# A minibinder at the surface of peptide deformylase

The target was bacterial peptide deformylase.

Target sequence: MAEVVLPIAQDGEGILKLIAAKVSAKEFGSLWLRQLVQAMQMTMRYHHGVGIAAPQVYVSKRIIIVASRPNPRYPNAPEMSEIVMVNPEIITKSKESILGEEGCLSVVGTRGNVLRADKLVVEYYTVKGERRQQDFTGFPARIIQHEIDHLNGILFVSYL

Starting binder sequence: PEERIRRNRRVYEILKRVDPEAAAGFLLVFIALIANGVEPLDTVIEELAEEFADDEEEKRELRRYLRRVLEKVLRELEEEERQ

Folding the sequences together gives this model.
């Protein structure tokens, strides 16, 4: 399996400020989408991330990975199966919000507490284009909101 | 690993200069695969042309475009590494 670790765009770079484009129907299952997702996975894992968004690797497309698990950056992160979400949309947010610490691979050396909805209903597609709808709570829900913000050109530091 | 990441950032900066509109797309992944010796250039060009072009004329045009952009980026990268 090819192991490509891509550069991560840093705060101040224009790519991080864009509204990412949707992945189109003809692109599902494509070579480029599969290779991009592999590279995003490798890049995230190399940096001990719990999530990553495609704009962070210089691709302005609506693709995120959610991968909460204990690691050096988040020793207490709850474990979940890694989920690749194409064209994710938050359908419902709880009224309840939780303050919690966040960091970002695109904002080195900064961590801070951000208020996020506790529960979400998210609609997304797999790499193959299969529709999914799933509930998330707690840290996974925090990750999803953080990563979707990247798709909308928003960095977590804007809430500090 | 740090050297490969730095090299892949150089690839991005070169791509941005060569074709700014392409830099926000997927070409970085494929150029990085070529530059790291994972995939041959001709294989990448053919696979992308087959995936994204609808007919033989489009395939021919896409191959030509991809070769121009990818070869230019790779050539500039090689020149920088020699210095």
């Amino acid at each position: 399996m090819a192991e490509v670790v891509l550069p991560i765009a840093q705060d101040g770079e224009g790519i991080l400020k864009l509204i990412a484009a949707k992945v189109s129907a003809k692109e599902f299952g494509s070579l480029w989408l599969r290779q991009l997702v592999q590279a995003m996975q490798m890049t995230m894992r190399y940096h001990h991330g719990v999530g990553i968004a495609a704009p962070q690797v210089y691709v302005s497309k609506r693709i995120i990975i959610v991968a909460s698990r204990p690691n050096p950056r988040y020793p207490n992160a709850p474990e979940m199966s890694e989920i690749v979400m194409v064209n994710p949309e938050i359908i419902t947010k709880s009224k309840e919000s939780i303050l919690g610490e966040e960091g970002c691979l695109s904002v080195v050396g900064t961590r801070g507490n951000v208020l996020r909805a506790d529960k979400l209903v998210v609609e997304y597609y797999t790499v193959k284009g299969e529709r999914r709808q799933q509930d998330f709570t707690g840290f996974p829900a925090r990750i999803i909101q953080h990563e979707i913000d990247h798709l909308n050109g928003i960095l977590f530091v804007s809430y500090l | 690993p740090e050297e490969r990441i730095r090299r892949n950032r150089r690839v991005y900066e070169i791509l941005k200069r060569v074709d700014p509109e392409a830099a926000a797309g997927f070409l970085l992944v494929f150029i990085a695969l070529i530059a790291n010796g994972v995939e041959p250039l001709d294989t990448v060009i053919e696979e992308l042309a087959e995936e994204f072009a609808d007919d033989e004329e489009e395939k021919r045009e896409l191959r030509r475009y991809l070769r121009r952009v990818l070869e230019k980026v790779l050539r500039e990268l090689e020149e920088e590494e020699r210095q």

Every structure and binding effect described here was computed, and none was measured.

## The first helix and the target's N-terminal segment

The first mutant carried R4M, in the binder's first helix, where the arginine had made no lasting contact with the target. The modelled interaction got stronger. M4 lay against target E3, V4 and V5, and its flexible, nonpolar side chain probably suited the valines better than a charged one had. R4M was carried forward.

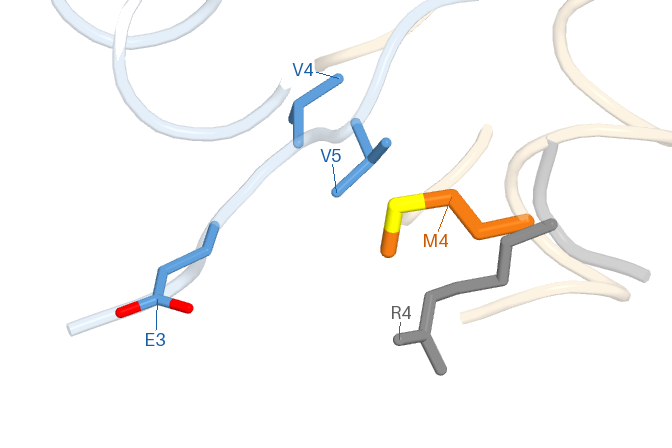
R4M beside target E3, V4 and V5, with the old side chain in gray, the new one in orange and target residues in blue. These views use one predicted model apiece and draw its polar contacts as dashes; some don't hold up in repeat predictions, and the text doesn't count them.

I5A and R9M were made together in the same helix. Binder I5 had rested on target V5 and Y46, while R9 had touched target P7 and hydrogen-bonded to Y58 and the backbone of I8. This mutant ranked worse than the best design so far and was dropped. A5 only grazed target V5, M9 kept the P7 contact without the hydrogen bonds, and binder V29 lost touch with target Q35. Reduced nonpolar packing, the missing hydrogen bonds or both could have been responsible.

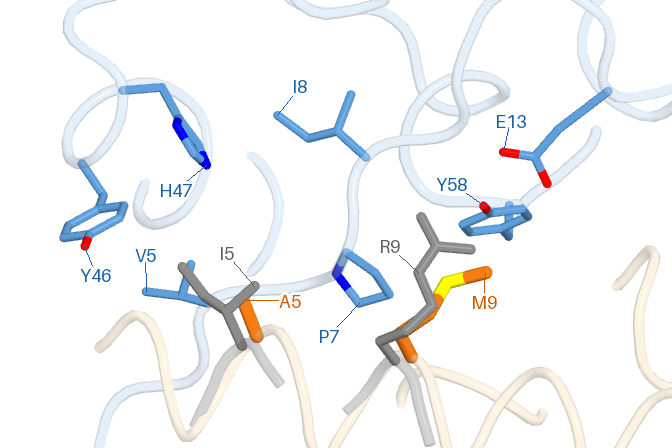
I5A and R9M with target residues including V5, P7, I8, Y46 and Y58.

## Around target L31 and W32

F26G changed a binder loop residue that had leaned on target W32, and the accompanying E47N changed a fourth-helix residue that had touched target L31. Predicted binding was much stronger, and both mutations joined R4M in the best design so far. G26 only brushed target W32 and V59, while N47 still met L31. Binder L28 gained contact with target L6 and binder F52 with target E27, although binder F30 left target L31. Glycine is small and permits unusual backbone angles, so it may have let the neighboring helices settle closer, but its effect was not separated from that of E47N.

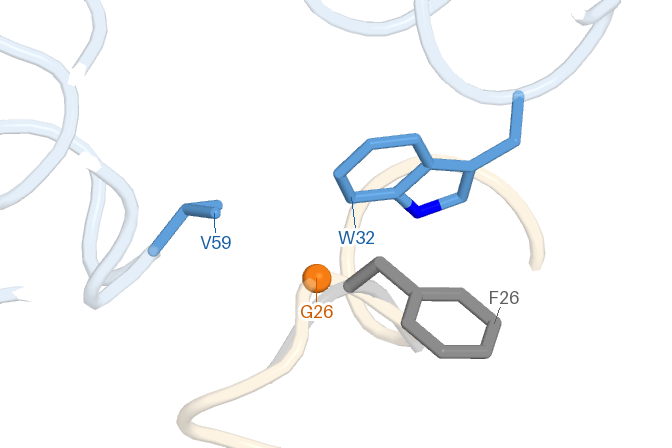
F26G beside target W32 and V59.

## The surface around target P7, Y46 and Y58

The next mutant combined N8E with L28I. Binder N8 had hydrogen-bonded to the backbone of target V5 and touched P7, and L28, in the third helix, had contacted target L6 and Y58. The modelled interaction got far weaker, and the pair was discarded. E8 retained only the P7 contact and I28 only Y58, while binder M4 lost target V4. An asparagine side chain can donate a hydrogen bond, whereas a charged glutamate cannot, which offered a plausible explanation.

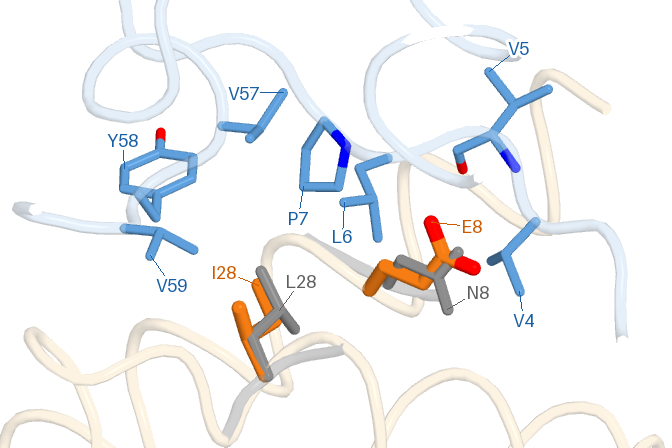
N8E and L28I with target residues including V5, L6, P7 and Y58.

In the second helix, A23Y replaced an alanine that had been just within reach of target Y58. This single mutation was expected to hurt greatly and was not kept. Y23 did press against Y58, and binder Y12 gained target P7, but binder L28 and V29 lost target L6 and Q35, respectively. The large ring seemed to make its own contact at the expense of the third helix's fit.

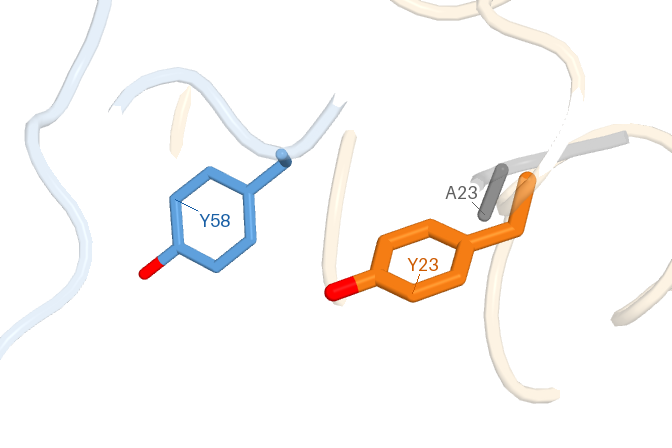
A23Y beside target Y58.

E2D and I5V each shortened a first-helix side chain. Binder E2 had skimmed target Y46, and I5 had spanned target V5, P7 and Y46. Predicted binding was weaker, so the best design so far stood. D2 formed a hydrogen bond to Y46, but the binder's new valine reached only target V5 and P7. The polar gain apparently did not make up for lost nonpolar contact with the tyrosine.

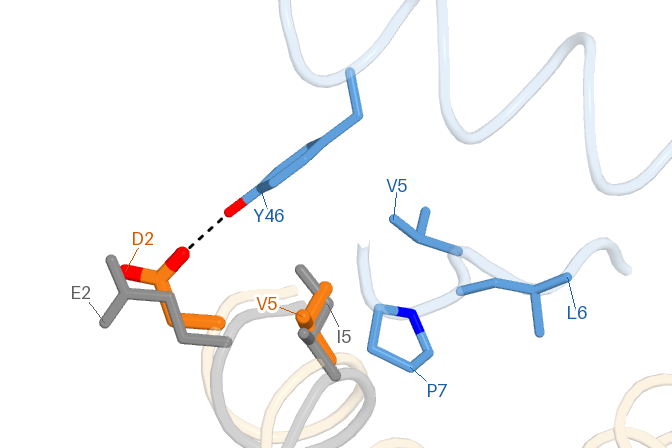
E2D and I5V with target V5, L6, P7 and Y46.

L28I was then paired with E2Y, again replacing the leucine that met target L6 and Y58 and the glutamate at the edge of target Y46. The ranking was essentially unchanged, and neither mutation was adopted. Y2 hardly engaged Y46, I28 shifted to target P7, and binder P1 picked up target V5. Since isoleucine was tolerated at position 28 here, N8E became the likelier cause of the earlier large decline.

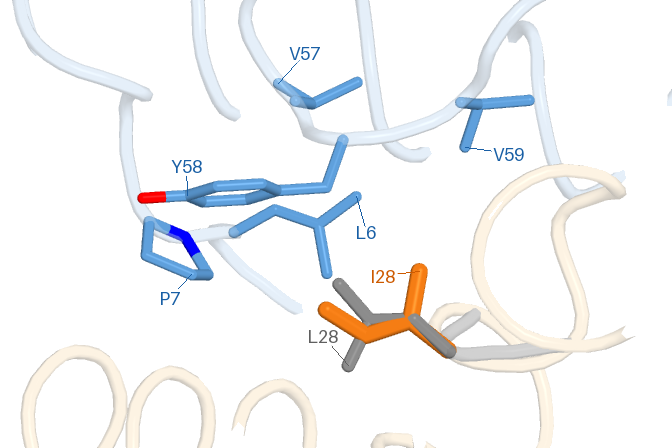
L28I with target L6, P7, V57, Y58 and V59.

## The first and third helices across the target face

V29L and L33V lengthened one third-helix side chain and shortened another. Binder V29 had sat against target Q35 and L36, and L33 against target V4. The mutant ranked far worse and was set aside. L29 kept the same partners, whereas V33 made only glancing contact with target V4 and Q35. Lost reach at position 33 was a possible cause, though crowding by the larger residue at 29 could not be excluded.

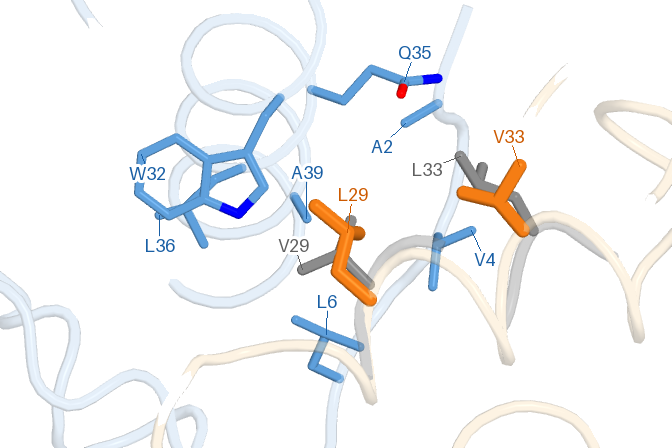
V29L and L33V with target residues including V4, Q35 and L36.

Another mutant joined I5L, at the contact with target V5, P7 and Y46, to N36V, where the binder's asparagine had scarcely reached target V4. Together they were expected to hurt, and neither was retained. L5 kept target V5 and Y46 but exchanged P7 for L6, V36 had no stable partner, and binder F30 regained target L31. Like alanine and valine before it, leucine failed to reproduce all of isoleucine's contacts. This suggested that both length and branching mattered, although each replacement came with a second mutation.

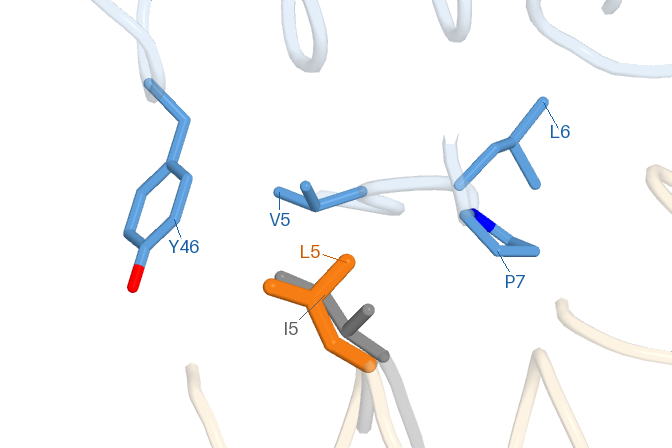
I5L with target V5, L6, P7 and Y46.

Y12I and V29A replaced a first-helix tyrosine that had lain on target Y58 and the valine that had met target Q35 and L36. Predicted binding became much weaker, and the mutant was dropped. I12 still contacted Y58, but A29 lost its partners and merely grazed target L6. A new salt bridge from binder K16 to target E13 and a contact from binder M4 to target E3 did not compensate. Alanine probably left a gap, and removing the aromatic ring at position 12 may have added to the cost.

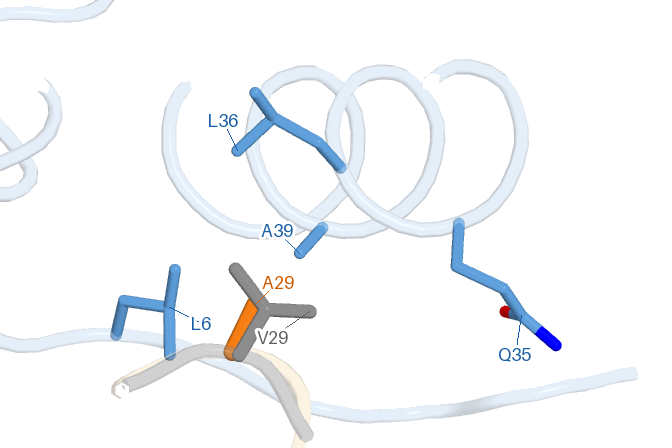
V29A with target L6, Q35, L36 and A39.

R9K came with F30P. At this stage binder R9 touched target P7 and hydrogen-bonded to Y58, while F30 lay against target W32 and Q35. The modelled interaction got much stronger, and this mutant became the best design so far. K9 preserved the arginine's contacts and added packing against Y58, and P30 kept W32 but not Q35. Target W32 also gained a hydrogen bond from the backbone of binder G26 and a contact with binder L48, and binder N8 reached target L6. The compact proline may have made room for the tryptophan to nestle in, while lysine may have fitted Y58 more closely. Neither mutation was tested alone.

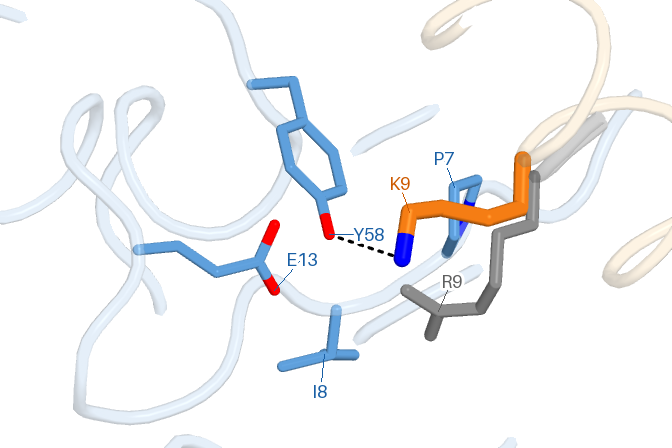
R9K with target P7, I8, E13 and Y58.

## The edge near target S60

A24M altered a second-helix residue whose backbone had hydrogen-bonded to the backbone of target S60. Predicted binding stayed about the same, and alanine was retained. M24 preserved the bond and added a contact with target L18, which apparently contributed little.

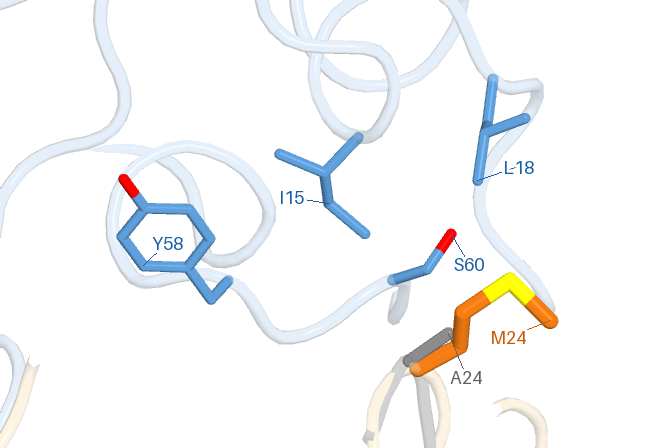
A24M with target I15, L18, Y58 and S60.

A24R put a long, charged side chain on that same backbone partner of target S60. It ranked about level with the best design so far and was not adopted. R24 made the backbone bond without adding contacts. Because the bond needed no side-chain atoms, it could plausibly accommodate residues as different as alanine, methionine and arginine.

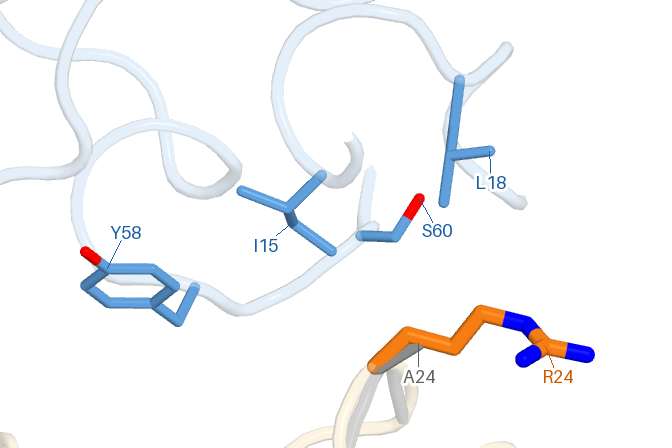
A24R with target I15, L18, Y58 and S60.

K16E reversed the charge of a binder residue with no persistent target contact, while L28V shortened the leucine resting on target L6. The pair was expected to make little difference and was left out. E16 found no partner, V28 only brushed target V57 and V59, and binder L48 lost target W32. The contacts did not explain why these losses cost so little.

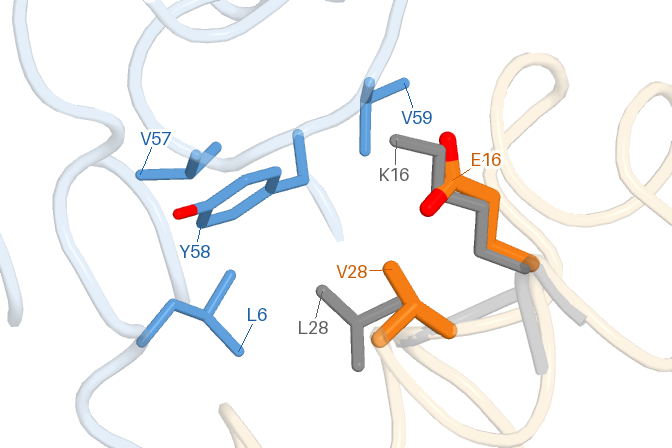
L28V and K16E, shown with target L6, V57, Y58 and V59.

## The target surface from K26 to L36

G26F restored the loop's original phenylalanine, alongside V29N. Binder G26 had hydrogen-bonded through its backbone to target W32, and V29 had contacted target Q35 and L36. The mutant ranked worse and was not kept. F26 retained the bond and leaned on W32, while N29 traded valine's packing for a hydrogen bond to the Q35 backbone. Binder L28 and E39 gained target Y58 and Q35, respectively, but binder N8 lost target L6 and binder A24 lost its bond to target S60. Renewed bulk in the loop or polarity at position 29 may have unsettled the fit.

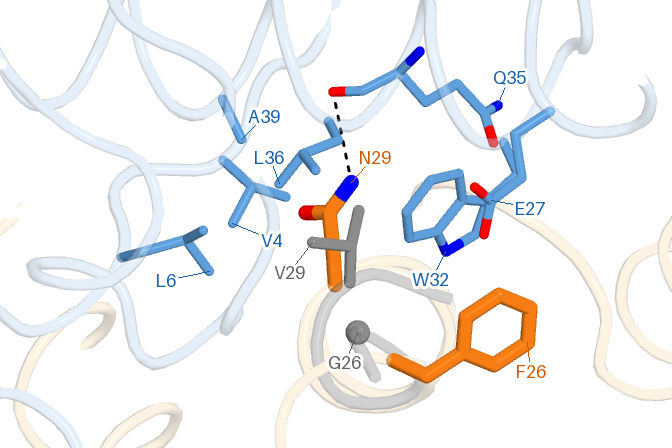
G26F and V29N with target residues including W32, Q35 and L36.

V29S changed the same contact with target Q35 and L36, this time together with E51I. In the binder's fourth helix, E51 had touched target S30 and L31 and hydrogen-bonded to the backbone of L31 and W32. The modelled interaction got weaker, and the best design so far stood. S29 hardly reached L36. I51 contacted target K26, E27, S30 and W32 and bonded through its backbone to K26, but the glutamate's hydrogen bonds were gone. Among other shifts, binder G26 lost its bond to W32 and binder N47 left L31. The new contacts seemingly could not replace the lost bonds and valine's packing.

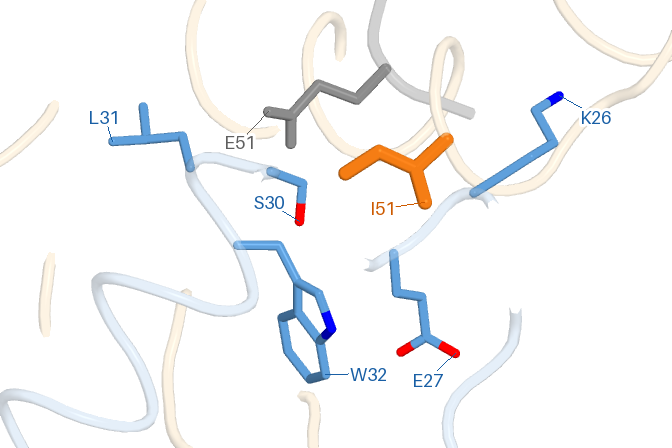
E51I with target K26, E27, S30, L31 and W32.

A23M and E51T replaced the alanine at the fringe of target Y58 and the glutamate bonded to the backbone of target L31 and W32. Predicted binding was far weaker, and both were discarded. M23 still only grazed Y58, while T51 touched target E27 and S30 without those bonds. Binder N8 also lost target L6, and binder F52 lost target K26. A carboxylate suits the exposed backbone NH groups at the start of a helix, and threonine was probably too short to substitute. Given the result with A23Y, bulk at position 23 may also have contributed.

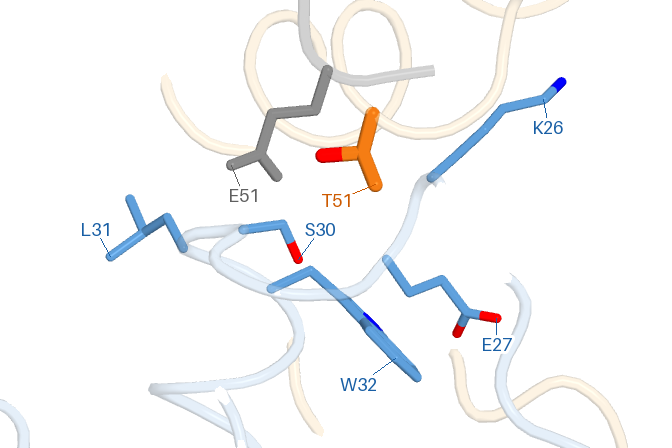
E51T with target K26, E27, S30, L31 and W32.

## The interface as a whole

The best design overall carried R4M, R9K, F26G, F30P and E47N. It ranked far better than the starting design, and its interface was predicted with confidence.

Final binder sequence: PEEMIRRNKRVYEILKRVDPEAAAGGLLVPIALIANGVEPLDTVIENLAEEFADDEEEKRELRRYLRRVLEKVLRELEEEERQ

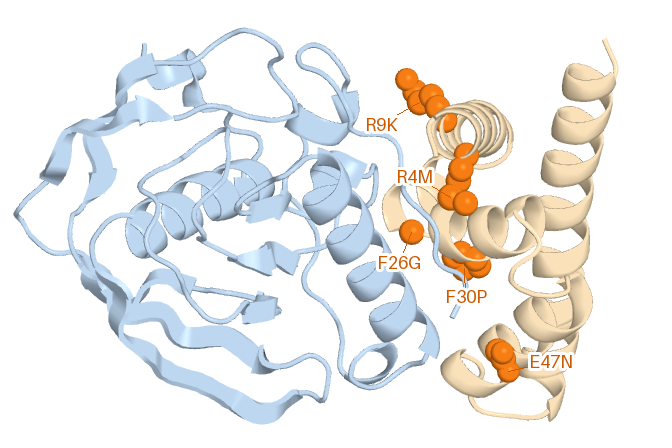
The final complex, with the target in pale blue, the binder in pale orange and the side chains that differ from the start as orange spheres.

Along the target's N-terminal segment, Y46 and Y58, the predictions favored a binder helix with methionine at position 4, isoleucine at 5, a hydrogen-bonding asparagine at 8, lysine at 9 and tyrosine at 12. Around target W32, they favored compact binder residues, glycine at 26 and proline at 30, with asparagine at 47 and a glutamate at 51 to bond to the target backbone. They also favored binder V29 against target Q35 and L36, and binder L33 against target V4. Most of these preferences came from paired mutations, so their individual weights remained uncertain.

Binder position 24 tolerated very different side chains, and positions 2, 16 and 28 appeared permissive. The predictions favored avoiding bulk at 23, keeping the size and shape of the nonpolar residues at 5, 29 and 33, and avoiding replacements at 8 or 51 that gave up hydrogen bonds to the target's backbone.